Editing a minibinder against a bacterial nucleotidyltransferase domain protein

The target is a bacterial polymerase beta nucleotidyltransferase domain-containing protein.

Target sequence: MKDLISFFRRRRKIAAVYLFGSTATGRDHRGSDLDLAIVSKKRLSESERLALETELSSLLQRDVDLIVFGQATPLLQHQILKYGRLICENDPEERIRQEVQARTEYLDTRYLFREIPG

Starting binder sequence: SEEEEADAKLNPEEKKKKVRDMRIGAKYEGISMLKRLKAKGIPREVIDAFKKFHEEKMEELKKSDDIKVVRKIFDYHMEVVDKYQAILEAN

Modelled complex:
């Protein structure tokens, strides 16, 4: 956890980091991937995302599943905000701007295409 | 309220952070609503009424660092945002 937070604090383009999935809910078990969502000020290419994911996996000696929050689907963004835990924050303004954008996009999607139960 | 009870349990640094977050949240909720009202083609007078309301609340939010005061202003701002959300959904 400390190594993870220190890693991201040095990266000014990353506004915030959420921990989500089984680790965030306290249901993780041996062999679980570490699910991370980063709020990035700039769009990341797939190669940039993969490079960062690989570097994190090496640092933590654990499989990391890295999501770029602003590039995820509205449903995934909603789940990250509802069930995730904020673990690092470099830029509160950008974090909250993207949270509001995600909330409003989710509401628009839900209105147009009735929310699917479960 | 449950939020007010939770606020009362925060230490001073947590309160400062919460006040900061409520101000930023209100800012972007207002900006987002204005953009969406315009995109939906809602009449200008309805949009202007929301804009005036939002600007007044942003000024009120700047005047106090007291989490109880900020919470009341923030919650009212969000109640109005929710009413305008219902207008978007009805059109």
């Amino acid at each position: 956890m400390k190594d993870l937070i220190s890693f991201f604090r040095r990266r000014r383009k990353i506004a915030a980091v959420y921990l989500f999935g089984s680790t965030a809910t306290g249901r993780d078990h041996r062999g679980s991937d570490l699910d991370l969502a980063i709020v990035s000020k700039k769009r990341l290419s797939e190669s940039e995302r993969l490079a960062l994911e690989t570097e994190l996996s090496s640092l933590l000696q654990r499989d990391v599943d890295l999501i770029v929050f602003g590039q995820a689907t509205p449903l995934l963004q909603h789940q990250i905000l509802k069930y995730g835990r904020l673990i690092c924050e470099n830029d509160p303004e950008e974090r909250i701007r993207q949270e509001v954008q995600a909330r409003t996009e989710y509401l628009d999607t839900r209105y147009l295409f009735r929310e699917i139960p479960g | 309220s449950e939020e007010e009870e939770a606020d009362a349990k925060l230490n001073p640094e947590e309160k400062k952070k919460k006040v900061r977050d409520m101000r930023i949240g209100a800012k972007y909720e207002g900006i987002s609503m204005l953009k969406r009202l315009k995109a939906k083609g809602i009449p200008r007078e309805v949009i202007d009424a929301f804009k005036k309301f939002h600007e007044e609340k942003m000024e009120e939010l700047k005047k106090s660092d007291d989490i109880k005061v900020v919470r009341k202003i923030f919650d009212y701002h969000m109640e109005v945002v929710d009413k305008y959300q219902a207008i978007l959904e009805a059109n």

All structures and binding effects described here are computed, and only experiments could confirm them.

The starting design is the template, and it remains so until a variant outperforms it. The first variant combines D21A and E29Q, and predicted affinity decreases sharply. In the template's second helix, Asp21 forms a salt bridge with target Arg95, and Glu29 does likewise with target Arg103. Neutralizing these acids plausibly explains the loss, but the variant cannot be placed reliably on the target, and the edits' effects cannot be separated.

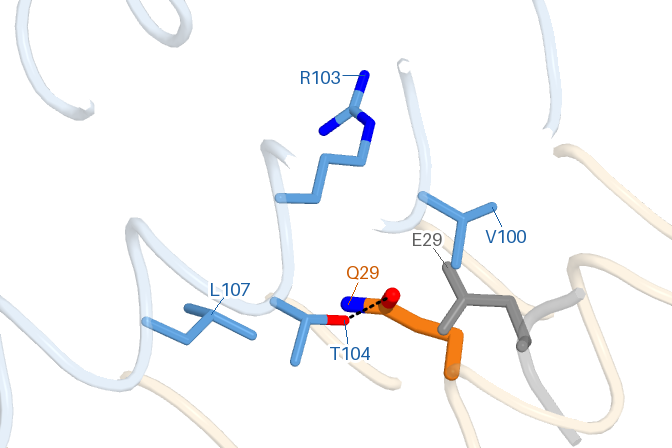
E29Q near target Val100, Arg103, Thr104 and Leu107, with the old side chain gray, the new one orange and target residues blue. Only one of the repeated predictions is pictured each time, with dashes for its possible hydrogen bonds; some don't hold up in repeat predictions, and the text doesn't count them.

G25A leaves predicted affinity essentially unchanged. Binder Gly25 only grazes target Ile96 and Val100, and so does alanine. An added methyl group seems too small to gain useful packing.

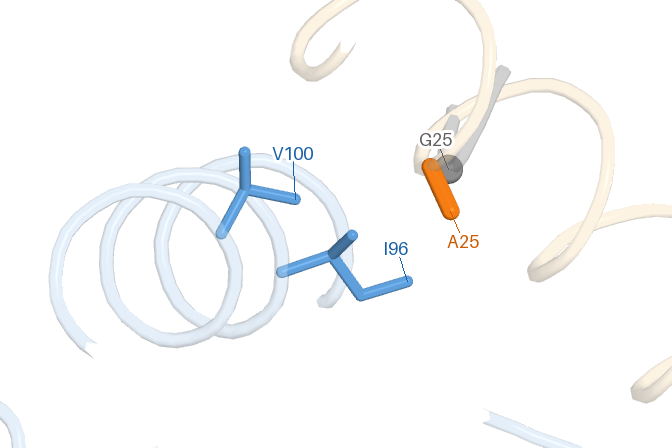
G25A beside target Ile96 and Val100.

D21W is strongly disfavored by the calculation. Tryptophan keeps contact with target Ile96 and hydrogen-bonds to target Glu89, where aspartate faced a like charge. However, the salt bridge to target Arg95 disappears, as does the one between binder Arg20 and target Glu89. The bulky ring apparently cannot compensate for these charge pairs.

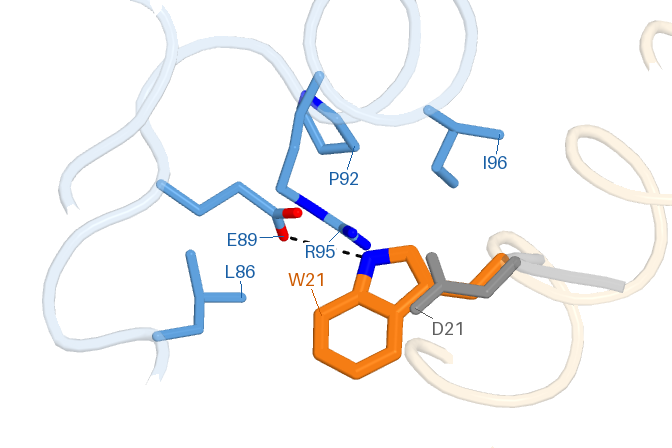
D21W among target Leu86, Glu89, Pro92, Arg95 and Ile96.

With K27R, predicted affinity holds steady. Arginine preserves the lysine's salt bridge to target Glu93, suggesting that either positive side chain serves. Binder Glu29 also gains packing against target Arg103, without evident benefit.

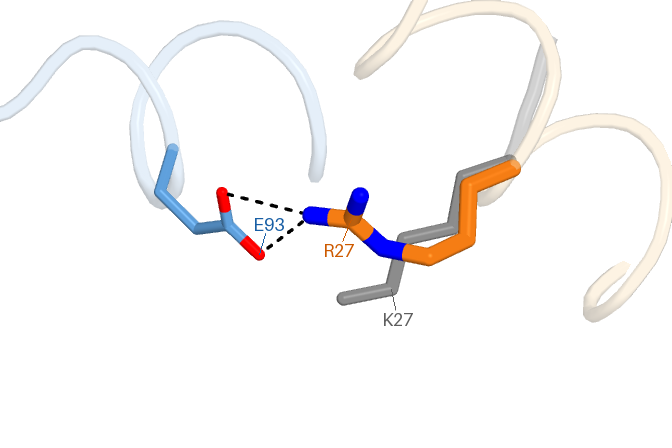
K27R opposite target Glu93.

K17P is expected to reduce affinity. Neither residue contacts the target consistently, so the interface offers no direct explanation. Proline lacks the backbone amide hydrogen used in helical hydrogen bonding and may disturb the binder's second helix.

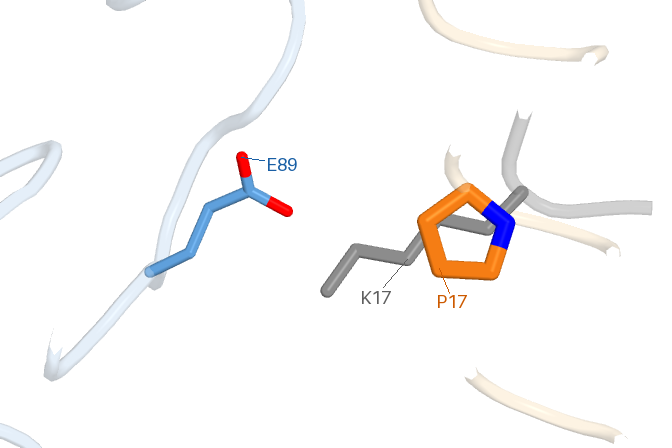
K17P with target Glu89.

Together, E29D and R36Y greatly lower predicted affinity. The shorter Asp29 still pairs with target Arg103 but no longer rests against target Val100. Farther along the helix, binder Arg36 lies against target Thr104 and forms a salt bridge with target Asp108, whereas tyrosine offers only a hydrogen bond and packing with Asp108. Lost reach, lost charge or both could be responsible.

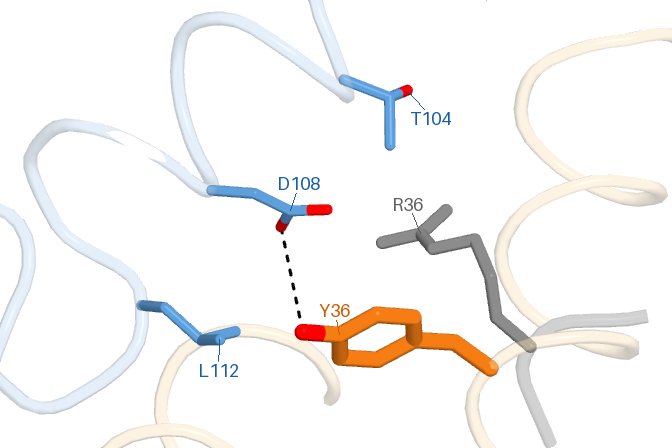
R36Y near target Thr104, Asp108 and Leu112.

The pair I24L and K27Y is heavily disfavored. Binder Ile24 fits against target Pro92, Glu93 and Ile96, and leucine changes that shape, while tyrosine removes the positive charge facing Glu93. Either could matter, but the modelled complex is too uncertain to show new contacts.

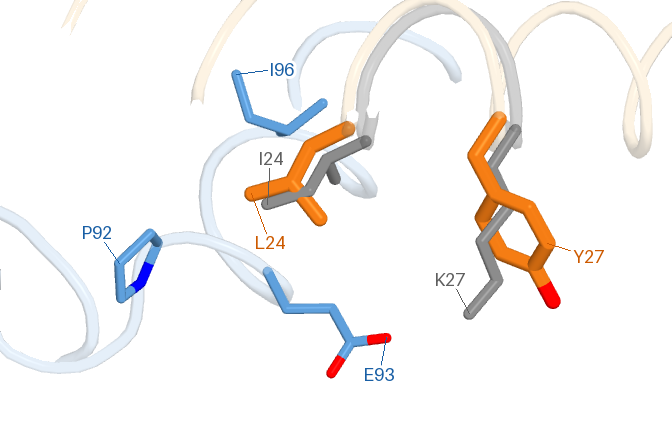
I24L and K27Y beside target Pro92, Glu93 and Ile96.

When E29Q is made alone, predicted affinity decreases. Glutamine retains packing against target Val100 but loses the salt bridge to target Arg103, and the binder shifts on the target. Because glutamine is about the size of glutamate, the comparison suggests that the charge itself contributes.

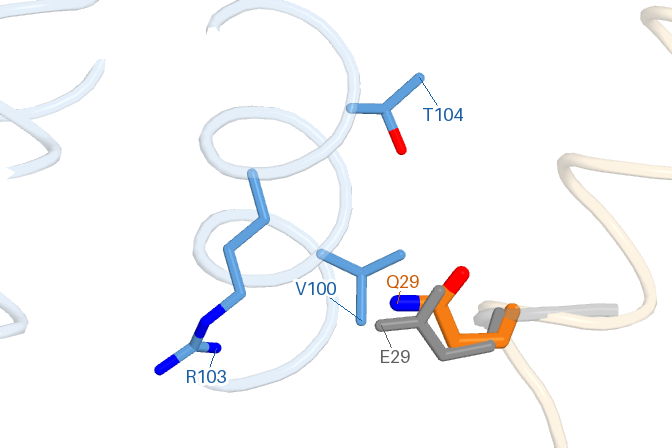
E29Q near target Val100, Arg103 and Thr104.

Combining L37I with E89D makes little difference to the calculation. Binder position 37 has no lasting target contact with either side chain. The binder's own Glu89, in its fourth helix, has packing and a backbone hydrogen bond with target Tyr111, which aspartate preserves. Binder Arg36 loses its salt bridge to target Asp108, so that pairing appears dispensable here.

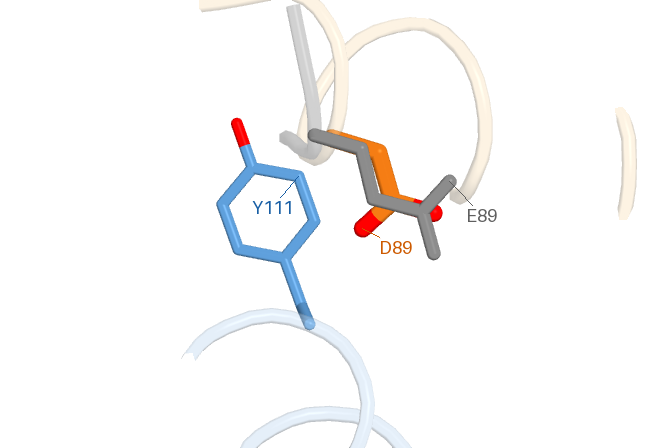
Binder edit E89D beside target Tyr111.

K27V is expected to reduce affinity substantially. Short, nonpolar valine cannot reproduce the salt bridge from binder Lys27 to target Glu93, and no dependable binding arrangement emerges. Given that arginine is tolerated, a long, positive side chain seems important here.

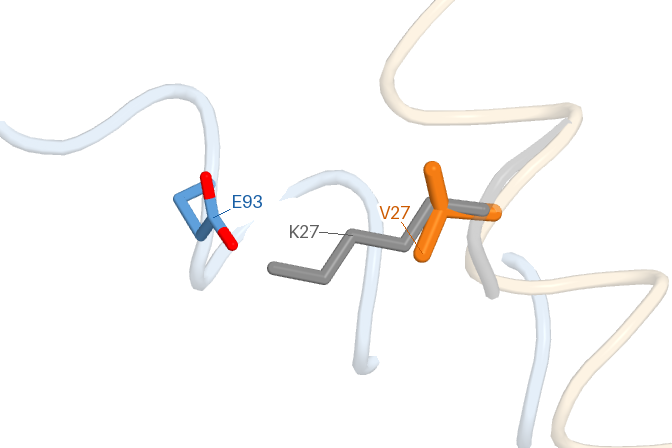
K27V near target Glu93, with the variant overlaid on the template's pose.

For D21R with I24R, predicted affinity falls steeply. The binder's placement is uncertain, so any explanation rests on the old contacts. Arg21 would face target Arg95 with a like charge, and Arg24 would bring a long, charged side chain where isoleucine meets nonpolar target Pro92 and Ile96.

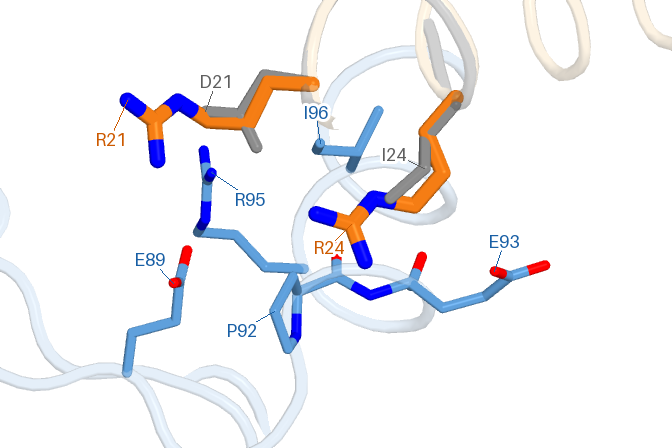
D21R and I24R overlaid on the template's pose, near target Glu89, Pro92, Glu93, Arg95 and Ile96.

The binder edit E89M is about neutral for predicted affinity. Methionine still leans on target Tyr111, although the backbone hydrogen bond is gone. Neither that bond nor a negative charge seems necessary at this position.

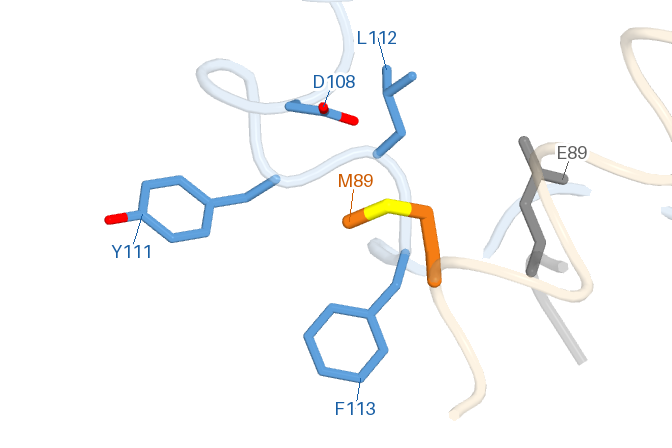
Binder edit E89M among target Asp108, Tyr111, Leu112 and Phe113.

I24V brings a large decrease in predicted affinity. Valine, just one carbon smaller, maintains contact with target Glu93 and Ile96 but no longer reaches Pro92. This isolated edit suggests that the site depends on a close fit, which hydrophobic character alone does not guarantee.

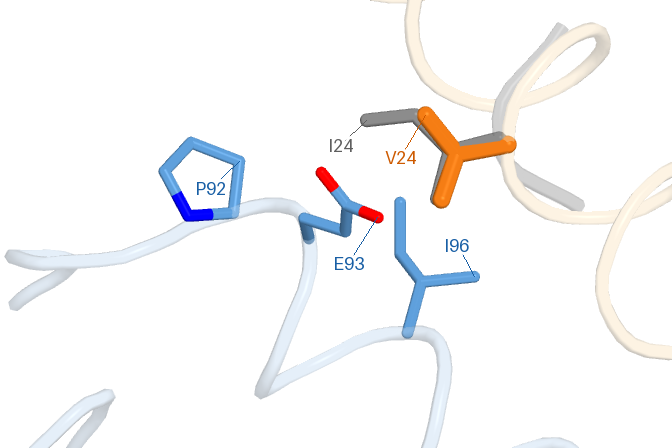
I24V beside target Pro92, Glu93 and Ile96.

K27G with Y28M is strongly disfavored by the calculation. Binder Tyr28 hydrogen-bonds to target Glu93 and lies across Glu93, Arg97 and Val100, and methionine has neither its ring nor its hydroxyl. Glycine removes the Lys27 salt bridge and may loosen the helix. The variant yields no trustworthy complex, and the share due to Y28M is unknown.

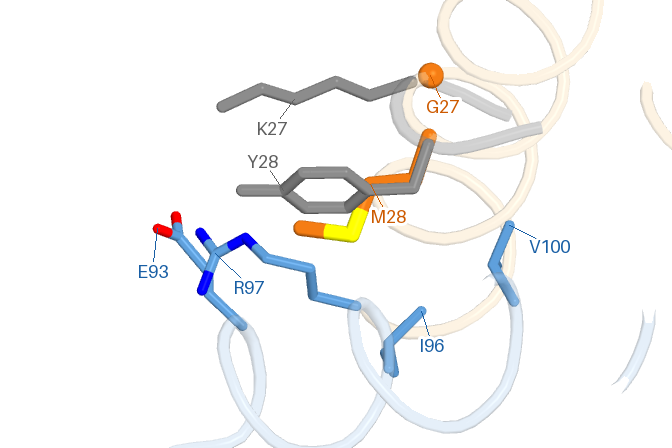
Y28M and K27G near target Glu93, Ile96, Arg97 and Val100.

D21Y and E29R are together expected to reduce affinity. Tyr21 hydrogen-bonds to target Glu89 and contacts Pro92 and Ile96, but the pairing with target Arg95 is lost, along with binder Arg20's bridge to target Glu89. Arg29 still touches target Val100 but now faces a like charge in Arg103. Poorer charge matching is a likely cause, though the contacts do not explain why the penalty is milder than for D21W alone.

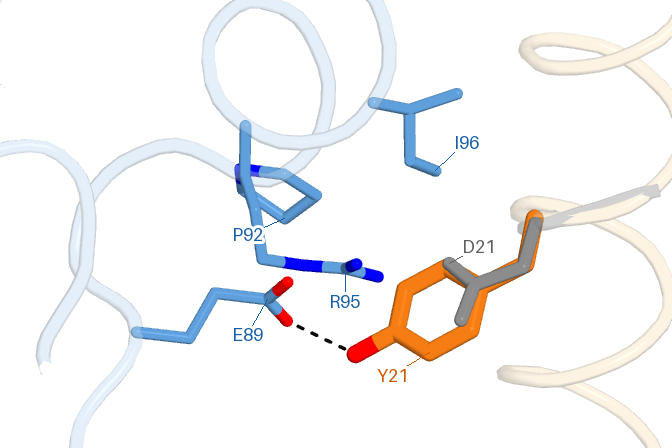
D21Y among target Glu89, Pro92, Arg95 and Ile96.

After R36N, predicted affinity drops sharply. Asparagine is neutral and probably too short to replace arginine against target Thr104 and Asp108, and the binder finds no reliable placement. Since the L37I and E89D variant tolerates losing the Asp108 salt bridge, arginine's length and packing may matter more than that bridge alone.

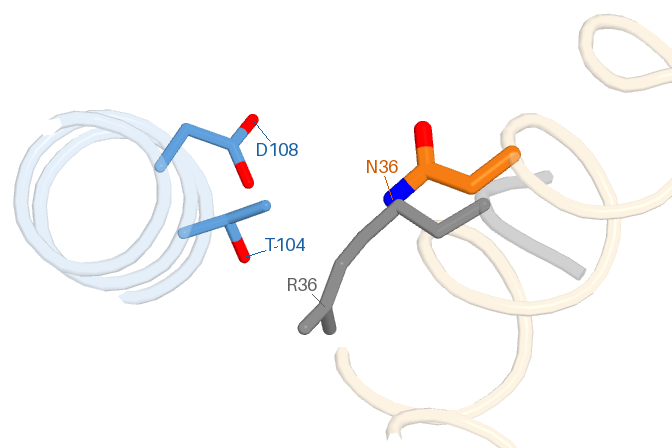
R36N near target Thr104 and Asp108, superimposed on the template's pose.

G25R is expected to enhance affinity, and this variant becomes the template. Where glycine and alanine hardly reach the target, Arg25 lies along target Ile96 and forms a salt bridge with target Glu99. Its hydrocarbon stem suits the former and its charged tip the latter, apparently outweighing repulsion from nearby target Arg95.

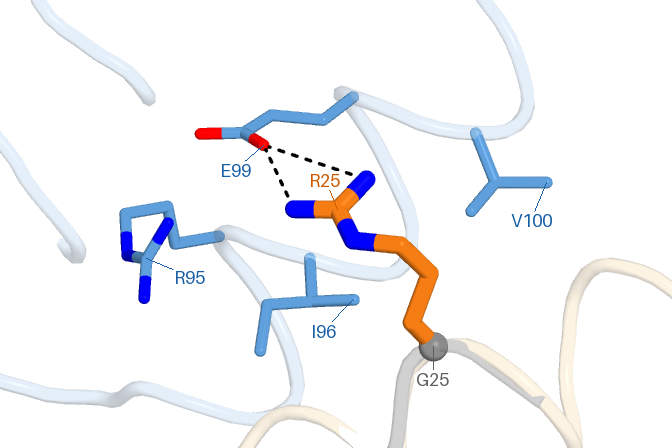
G25R among target Arg95, Ile96, Glu99 and Val100.

Adding E45K and D65S to the Arg25 template is favored by the calculation, and both edits are kept. Binder position 45 is in the third helix and position 65 in a loop, and neither contacts the target steadily before or after. A hydrogen bond appears between binder Gln85 and target Asp108, hinting at an indirect effect that cannot be assigned to either edit.

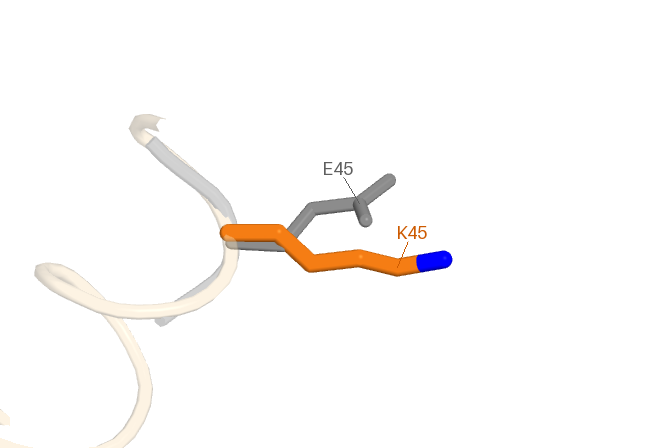
E45K, with no target residue close enough to be drawn.

The best design overall carries G25R, E45K and D65S, and its predicted affinity is far higher than that of the starting binder.

Final binder sequence: SEEEEADAKLNPEEKKKKVRDMRIRAKYEGISMLKRLKAKGIPRKVIDAFKKFHEEKMEELKKSSDIKVVRKIFDYHMEVVDKYQAILEAN

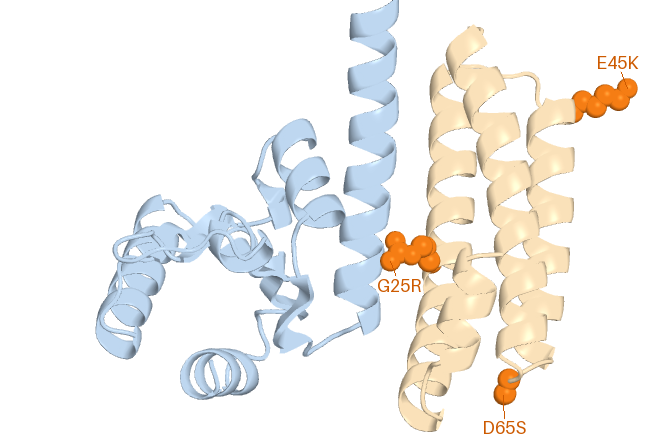
The final complex, with the target pale blue, the binder pale orange and side chains that differ from the start as orange spheres.

The predictions favor a binder whose second helix combines close packing with charges matched to the target. In the confidently modelled final complex, binder Ile24 fits against target Pro92 and Ile96, while Tyr28 spans target Glu93, Arg97 and Val100. Binder Arg20, Arg25, Lys27 and Arg36 pair with target Glu89, Glu99, Glu93 and Asp108, respectively, and the acidic Asp21 and Glu29 pair with target Arg95 and Arg103. Further contacts, not tested by edits, join binder Ser32 to target Thr104, Asp82 to target Arg103, and Gln85 to target Leu107 and Asp108.

The calculation prefers aspartate at binder position 21, isoleucine at 24, arginine at 25 and 36, and glutamate at 29. It accepts lysine or arginine at 27, and glutamate, aspartate or methionine at 89. It disfavors a bulky aromatic at 21, shorter side chains at 24 or 36, loss of charge at 27 or 29, and proline at 17 in the main binding helix.